# Mutating an antibody Fv against a DsbD N-terminal domain

The surface covered by this antibody Fv was a stretch of β-strands and neighbouring loops, where aromatic, proline and cysteine side chains lay among lysines and an arginine. It belonged to a protein from an Acidobacteriota bacterium, annotated as containing the N-terminal domain of the thiol:disulfide interchange protein DsbD.

Target sequence: MRPFAAALIVLAPAAAMAISDHFAVSAAYVPPAKPRAAASVAVTFIANDPDVKINQEPAPRLKLDPEQSVLVDRQAPPAPLKGDSAGEPKYLDPSLPVAFPVALNPKAPKGEQPVKGTVTYFYCSKREGWCKKGSSEVAFTVAVP

Starting Fv: VH: QVQLQESGPGLVAPSQSLSITCTVSGFSLTEYRVNWVRQPPGKGLEWLGMIGENGNTYYNSALKSRLSISKDNSKSQVFLKMNSLHTDDTARYYCAREDRDGLDYWGQGTTLTVSS VL: DIVLTQSPASLSASVGETVTITCRASGNIGIYIAWYQQKQGKSPQLLVYYVKFLEDGVPSRFSGSGSGTQYSLKINSLQPDDFGSYYCQHFVTTEWTFGGGTKLEIK

Structure prediction before any mutation:
């Protein structure tokens, strides 16, 4: 398949994500809306098959490249969930990004800074009856004031 | 490629101490946890403990007084120490990588025999 | 301390049969359960985690189910390579526990 103007994945100069799994995954830095608001990394999932959906539990995870120093991860440490999921599984709304809290490192260099990370997510096909773990590399740019 | 390999003394007398080394490759000890599991001959799996990315440790409460887990990130090594060995400690000892979702890669294990 | 009780302790079956192994927890473990296969003389291998998620390379004839305190591993259409021991394991607390195991033997 030739790369097309599937602009949903294209970030200049970001690398295109592989479409070998069931999803294309992208990320973007979202600065605080107000001075006291938290910044975030917004992760978007685009399914290749509309029957395949991403689970809310276990939830997606973002791990920033440990070598980068631009962002500080503000996610709460993961804790074991003790939920009883006797009802039907709940899935993410694909029209909404998943937000991961972050902050700018006070020592981050000014200007456009590349950041990489890995998104882990969990998805199922109800029609076919299987569930899988996905892992996608993401890259995005942070404009440091 | 992810690999884990245990090495230990093989045969130890009762009341002595055990030290087993788990050497890992294909992943960083700053990114993954490592667990220790043992299996006595003909018996099931017994979880011993783990060491996390930041060096925090958790132990099987029944064995905690005799166990110590440590690591050297730069050498890609995890260490299991066990004091006051009994013949009941005879087992195959495994180290295994944890990705928060389960123990996804295991070493081949090393056999410890505790015999006088 | 959450104790996992597996049943049966041993099971004989023929190639092509379907078998179910159960794991009962002494307390609610939610989705925090994994299943491992151990072939004779080999290290354990992760099969299933979070109740129903298959590890990469695990055939789709394996399936997990359950919630709360009752969980099952089902193996459809047994193959010769499926014989060995199976262990459930919870990871809901900081002290992980394995079930006692189920030995699956060829009839």
């Amino acid at each position: 398949m030739r790369p097309f103007a599937a602009a949903l994945i294209v970030l200049a100069p970001a690398a295109a994500m592989a479409i070998s799994d069931h999803f294309a995954v992208s990320a973007a830095y979202v600065p605080p809306a107000k001075p006291r608001a938290a910044a975030s990394v917004a992760v978007t999932f685009i399914a290749n098959d509309p029957d395949v959906k991403i689970n809310q539990e276990p939830a997606p995870r973002l791990k920033l490249d440990p070598e980068q120093s631009v962002l500080v991860d503000r996610q709460a440490p993961p804790a074991p969930l003790k939920g009883d999921s006797a009802g039907e599984p709940k899935y993410l709304d694909p029209s909404l990004p998943v937000a991961f809290p972050v902050a700018l490192n006070p020592k981050a260099p000014k200007g456009e800074q590349p950041v990489k990370g890995t998104v882990t997510y969990f998805y199922c096909s109800k029609r076919e009856g299987w569930c899988k773990k996905g892992s996608s590399e993401v890259a995005f740019t942070v404009a440091v004031p | 490629q992810v690999q884990l390999q245990e090495s230990g003394p093989g045969l130890v007398a009762p009341s002595q101490s055990l030290s087993i080394t788990c050497t890992v490759s294909g992943f960083s000890l700053t990114e993954y946890r490592v667990n220790w599991v043992r299996q006595p001959p003909g018996k099931g799996l017994e979880w011993l403990g783990m060491i996390g990315e930041n060096g925090n440790t958790y132990y099987n409460s029944a064995l905690k007084s005799r166990l110590s887990i440590s690591k050297d990130n730069s050498k890609s090594q995890v260490f299991l120490k066990m004091n006051s060995l009994h013949t009941d400690d005879t087992a195959r000892y495994y180290c295994a990588r944890e990705d928060r979702d389960g123990l996804d890669y295991w070493g081949q294990g090393t056999t410890l025999t505790v015999s006088s | 301390d959450i104790v996992l009780t597996q049943s049966p302790a041993s099971l004989s079956a023929s190639v092509g049969e379907t078998v179910t192994i159960t794991c009962r927890a002494s307390g609610n473990i939610g989705i925090y359960i994994a299943w491992y296969q151990q072939k004779q003389g080999k290290s354990p291998q992760l099969l299933v985690y979070y109740v129903k998620f298959l590890e990469d390379g695990v055939p789709s004839r394996f399936s997990g189910s359950g919630s709360g305190t009752q969980y099952s591993l089902k193996i459809n259409s047994l193959q010769p390579d499926d014989f060995g021991s199976y262990y459930c394991q919870h990871f809901v607390t900081t002290e992980w526990t394995f079930g006692g195991g189920t030995k699956l033997e060829i009839k």

All structures and binding outcomes here were computed predictions, with nothing measured in a laboratory. Residues are numbered sequentially along each chain, without an antibody numbering scheme. Binder residues carry the label VH or VL, and unlabelled residues belong to the target. Each trial mutated the incumbent, the best design up to then, and was compared with it.

## Trial 1: VL Y49→H and VL F53→Y

Together, VL Y49→H and VL F53→Y came out far behind in the prediction. Framework residue VL Y49 had packed against F122 and K133, while VL F53, in CDR-L2, had lain against P58, F122, C124, C131 and K132. The variant could not be placed reliably on the target, so its contacts were unknown and neither mutation could be singled out.

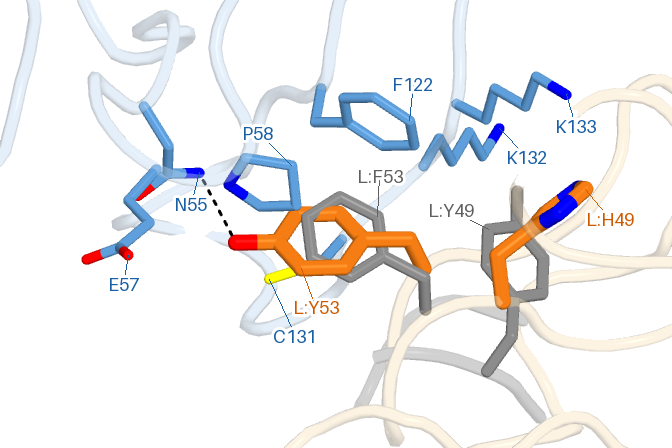
VL F53→Y and VL Y49→H near target P58, F122, C131 and K133, with old side chains gray, new ones orange and target residues blue. Each close-up shows one of several predicted models, with close polar atoms joined by dashes; the description keeps to bonds found in a majority of the models.

## Trial 2: VL Y32→F and VL F53→H

Pairing VL Y32→F with VL F53→H left the prediction far behind the starting design. VL Y32, in CDR-L1, had rested on L81. Histidine put a smaller, more polar ring at VL 53, plausibly a poor match for its largely nonpolar neighbours, but no dependable pose emerged to check this.

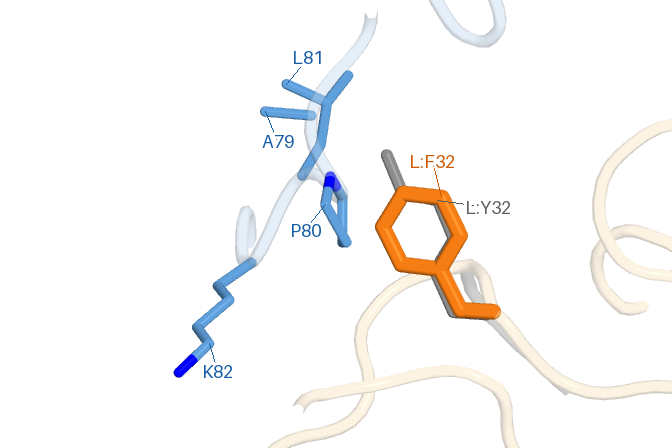
VL Y32→F near target A79, P80, L81 and K82, with the variant laid onto the earlier design's pose.

## Trial 3: VL F53→Y

On its own, VL F53→Y fell far behind in the prediction. The tyrosine hydrogen-bonded to N55 and kept most of the old packing, but it lost C124 and the pose shifted. The site apparently had trouble accommodating even one added hydroxyl, despite offering it a partner. The starting design remained the incumbent.

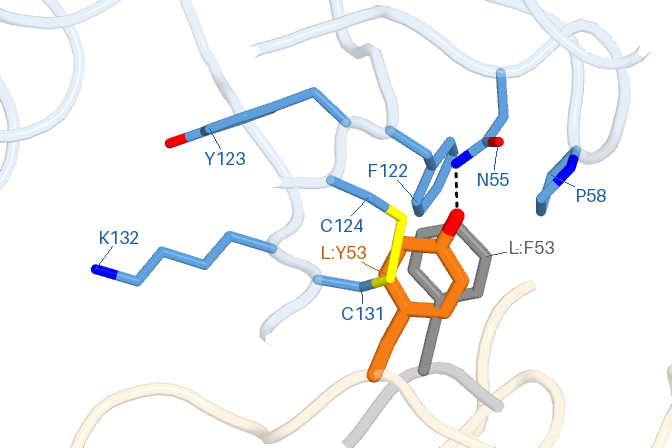
VL F53→Y among target N55, P58, F122, C124 and C131.

## Trial 4: VH E31→D and VL Y49→Q

The combination of VH E31→D and VL Y49→Q came out ahead in the prediction and became the incumbent. In CDR-H1, VH E31 had packed on K63, whereas the aspartate made a backbone hydrogen bond with it. VL Q49 still lay against F122 and now hydrogen-bonded to K133, as suited an amide beside a lysine.

The pose also moved. VH Y32 gained packing on K63, and VH R100 reached R61 and hydrogen-bonded to the A59 backbone. Meanwhile VH D101 lost its packing on F122 and its salt bridges to R61 and K133. With so much rearranged, the gain could not be assigned to either mutation.

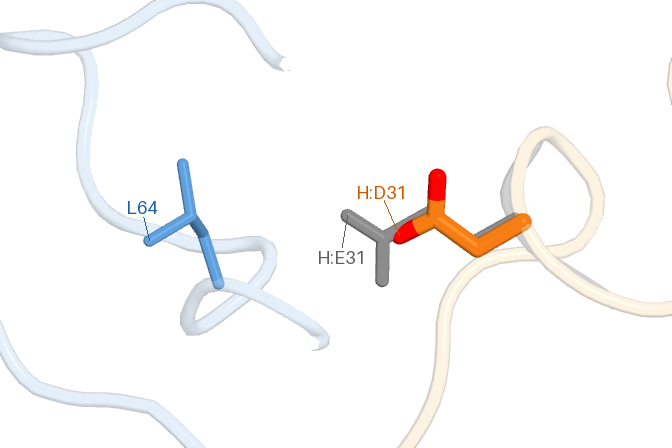
VH E31→D near target L64, with the old binder laid onto the new pose.

## Trial 5: VL Y32→F

VL Y32→F finished about level with the incumbent in the prediction and was not kept. The tyrosine had packed on L81 and hydrogen-bonded to its backbone, while phenylalanine held no stable contact. VL I31 and VL Y50 also let go of L81, and elsewhere VH D31 gained a salt bridge to R74. The hold on L81 seemed dispensable, or its loss was offset.

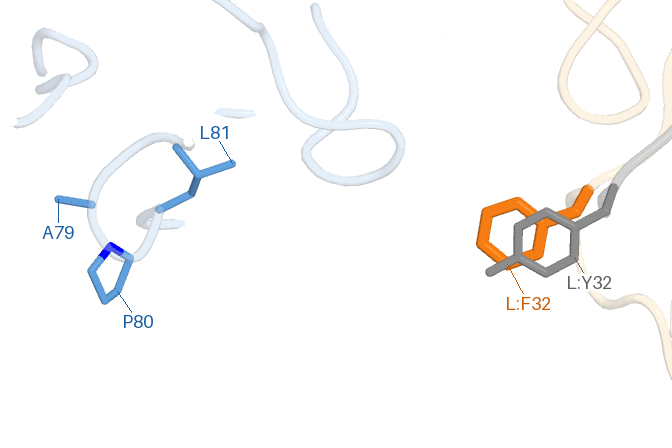
VL Y32→F beside target A79, P80 and L81.

## Trial 6: VL Y32→R, VL Q49→Y and VL L54→I

The prediction put VL Y32→R, VL Q49→Y and VL L54→I, made together, far behind. VL R32 found no lasting partner, and VL Y49 packed on F122 and K133 without the glutamine's hydrogen bond. In CDR-L2, VL L54 had paired backbone to backbone with C131 and K133 and packed on K132; isoleucine kept only the C131 bond.

The pose shifted, restoring the salt bridge from VH D101 to K133 but undoing the contacts that VH Y32 and VH R100 had gained in trial 4. Any of the mutations could have contributed.

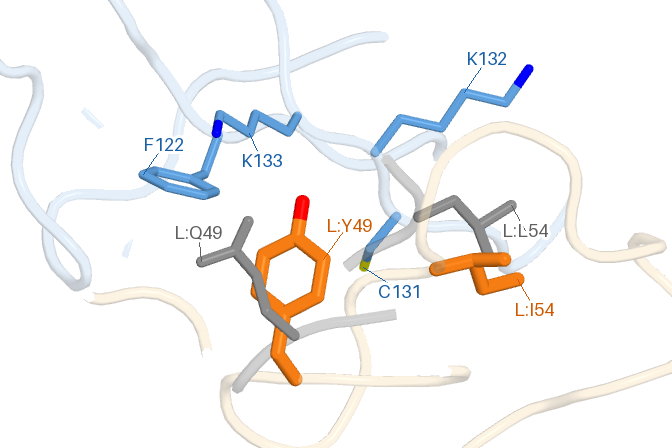
VL L54→I and VL Q49→Y near target F122, C131, K132 and K133.

## Trial 7: VH R100→H, VL I31→M and VL Y32→R

With VH R100→H, VL I31→M and VL Y32→R, the design moved ahead in the prediction, and all three were carried forward. In CDR-H3, VH R100 had held a positive charge close to R61. Histidine, usually neutral, probably eased that repulsion. It gave up the A59 hydrogen bond but packed on R61, T120 and F122.

In CDR-L1, VL I31 had touched L81, G83 and D84, and the longer, flexible methionine exchanged D84 for E57 and P58. VL R32 only grazed L81, and VL Q49 shifted its packing from F122 to K133. These were plausible sources of gain, but no mutation was tested alone.

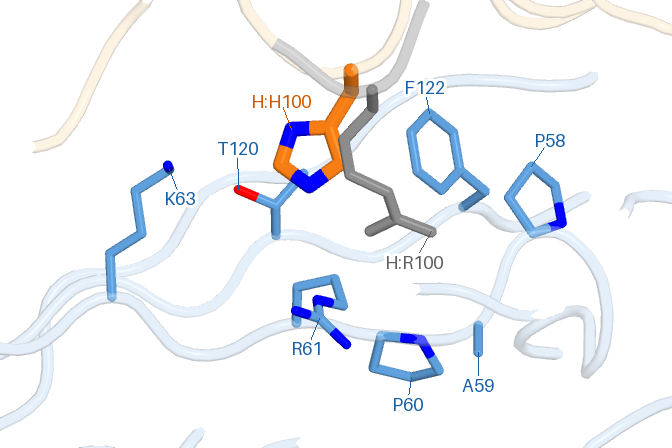
VH R100→H near target A59, R61, T120 and F122.

## Trial 8: VL Q49→Y

Reverting with VL Q49→Y sent the design far behind in the prediction. Glutamine had both packed against K133 and hydrogen-bonded to it, and the tyrosine variant yielded no trustworthy pose. Because the starting design had accommodated tyrosine, the likely lesson was that the rearranged interface had come to depend on the slimmer amide.

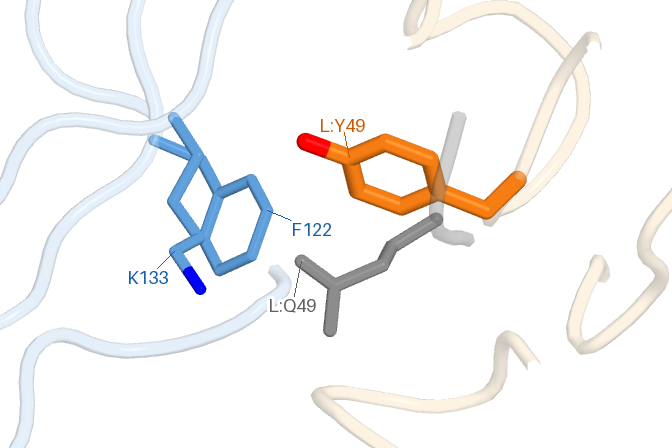
VL Q49→Y beside target F122 and K133.

## Trial 9: VL Y50→F and VL F53→A

VL Y50→F with VL F53→A trailed the incumbent by a wide margin in the prediction. Both original CDR-L2 rings had packed on P58 and F122, with VL Y50 also reaching L81. The variant's placement was too uncertain to read. Removing the large ring at VL 53 probably cost packing, though the lost hydroxyl at VL 50 might also have mattered.

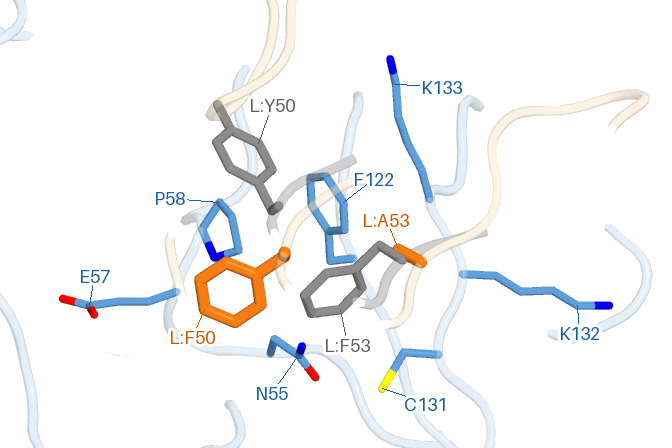
VL F53→A and VL Y50→F near target P58, F122 and C131.

## Trial 10: VH D31→M

VH D31→M came out ahead in the prediction, giving a new incumbent. Methionine preserved the backbone hydrogen bond to K63 and added packing on K63 and P66. Although a nearby lysine might suggest an acidic partner, its hydrocarbon stem and the proline ring apparently rewarded a long nonpolar side chain more.

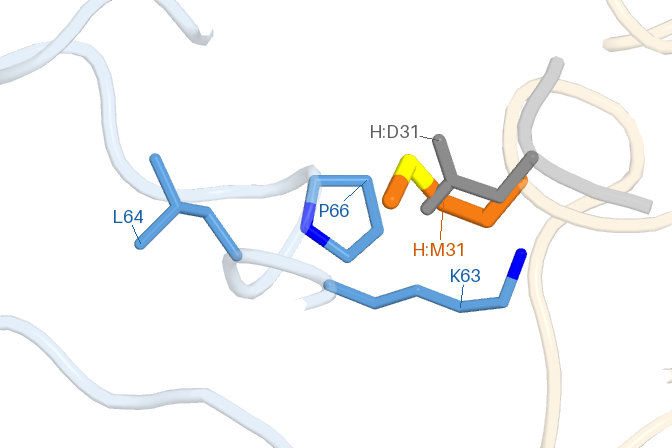
VH D31→M beside target K63, L64 and P66.

## Trial 11: VL M31→W, VL F53→M and VL E55→Q

Combined, VL M31→W, VL F53→M and VL E55→Q landed behind in the prediction. Tryptophan left E57 and P58 for the loop from L81 to S85, hydrogen-bonding to the G83 backbone, and other VL residues picked up S85. VL M53 retained only F122 and C131, while neutral VL Q55 lost the glutamate's salt bridge to K133. The added loop contacts seemingly failed to repay these losses.

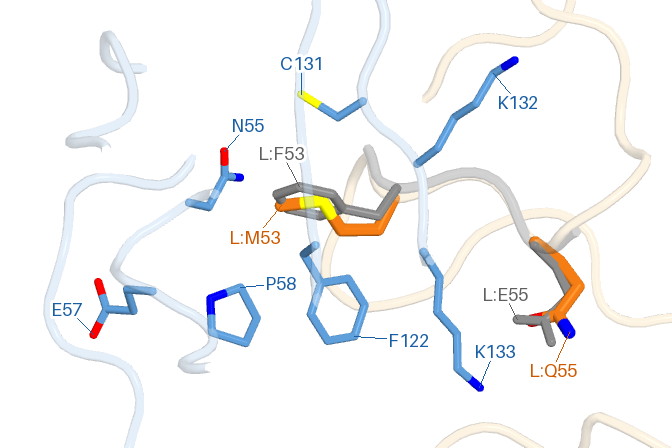
VL F53→M and VL E55→Q near target P58, F122, C131 and K133.

## Trial 12: VH D104→Y and VL L54→I

The incumbent stayed ahead of VH D104→Y plus VL L54→I in the prediction. VH D104, in CDR-H3, had only brushed K133, and tyrosine made no persistent contact. VL I54 kept both backbone bonds but again missed K132, perhaps because of its branching near the backbone. Although VL F53 gained Y123, VH D99 lost its salt bridge to K133 and VL S60 left W130. The effects of the two mutations could not be separated.

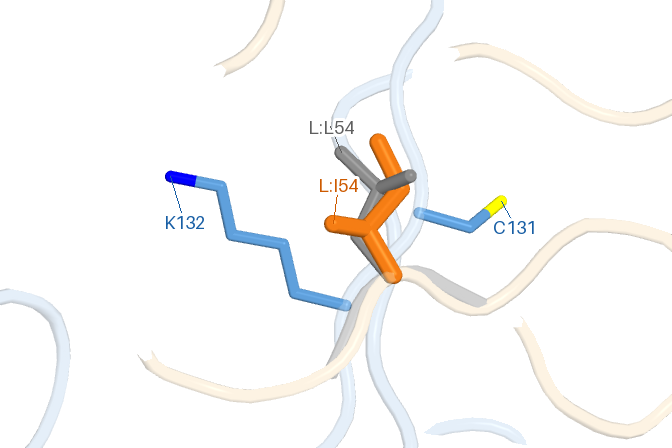
VL L54→I beside target C131 and K132.

## Trial 13: VL K52→L

VL K52→L came out behind in the prediction. Lysine and leucine both packed on C131 from CDR-L2, so the contacts did not explain the difference.

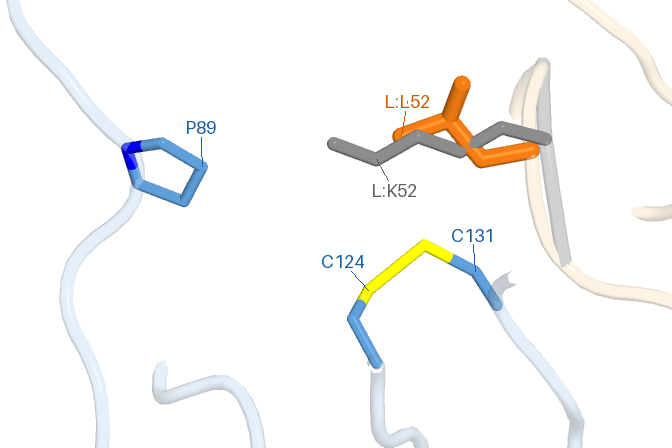
VL K52→L near target P89, C124 and C131.

## Trial 14: VL F91→I

The prediction was essentially unchanged by VL F91→I, and the incumbent stood. This CDR-L3 phenylalanine had barely reached L81 and isoleucine had no regular contact, suggesting that little was at stake there.

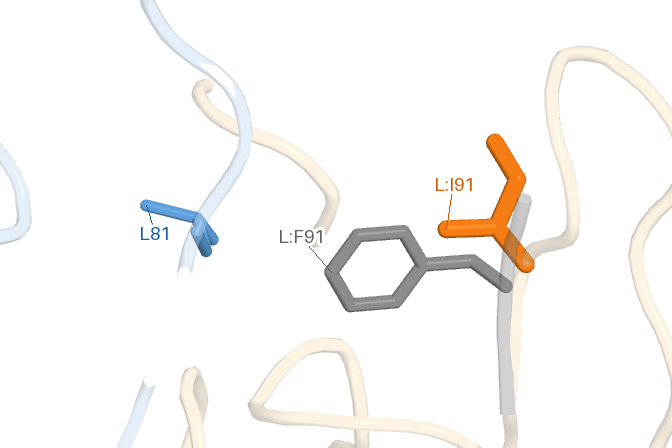
VL F91→I near target L81.

## The resulting design

The best design was the incumbent from trial 10, far ahead of the start in the prediction and with a confidently modelled interface. It carried VH E31→M, VH R100→H, VL I31→M, VL Y32→R and VL Y49→Q.

Final Fv: VH: QVQLQESGPGLVAPSQSLSITCTVSGFSLTMYRVNWVRQPPGKGLEWLGMIGENGNTYYNSALKSRLSISKDNSKSQVFLKMNSLHTDDTARYYCAREDHDGLDYWGQGTTLTVSS VL: DIVLTQSPASLSASVGETVTITCRASGNIGMRIAWYQQKQGKSPQLLVQYVKFLEDGVPSRFSGSGSGTQYSLKINSLQPDDFGSYYCQHFVTTEWTFGGGTKLEIK

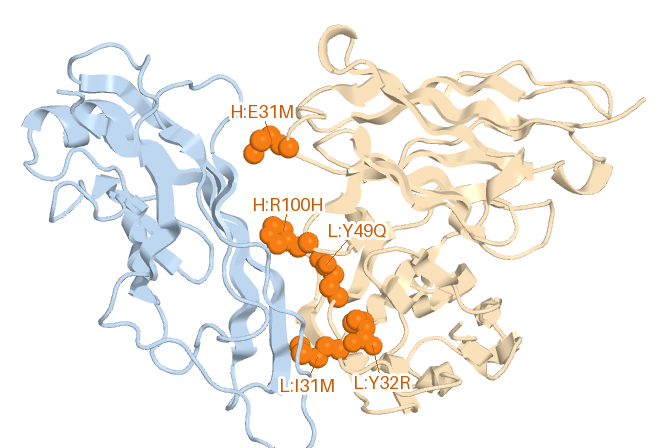
The whole final complex, with the target pale blue, the binder pale orange and side chains that differ from the start as orange spheres.

## What this target wants from a binder

The predictions favored an interface centred on CDR-L2, with VL F53 against P58, F122, C124 and C131, VL Y50 alongside, and VL L54 paired with the backbone of C131 and K133. Around K133 they favored the amide of VL Q49, and the best design retained salt bridges from VH D99 and VL E55. Beside K63 and P66, they preferred methionine to aspartate at VH 31. Histidine at VH 100, facing R61, and methionine at VL 31 were supported only as part of a combination, while VL 32 and VL 91 appeared more tolerant.

The predictions argued against replacing VL F53, even with tyrosine, against returning tyrosine to VL 49 in the rearranged interface, and against leucine at VL 52. Variants that lost the VH D99 or VL E55 salt bridge also fell behind, though each carried several mutations. Overall, the modelled preference was for close nonpolar packing around P58 and F122, with polar and acidic partners gathered at K133.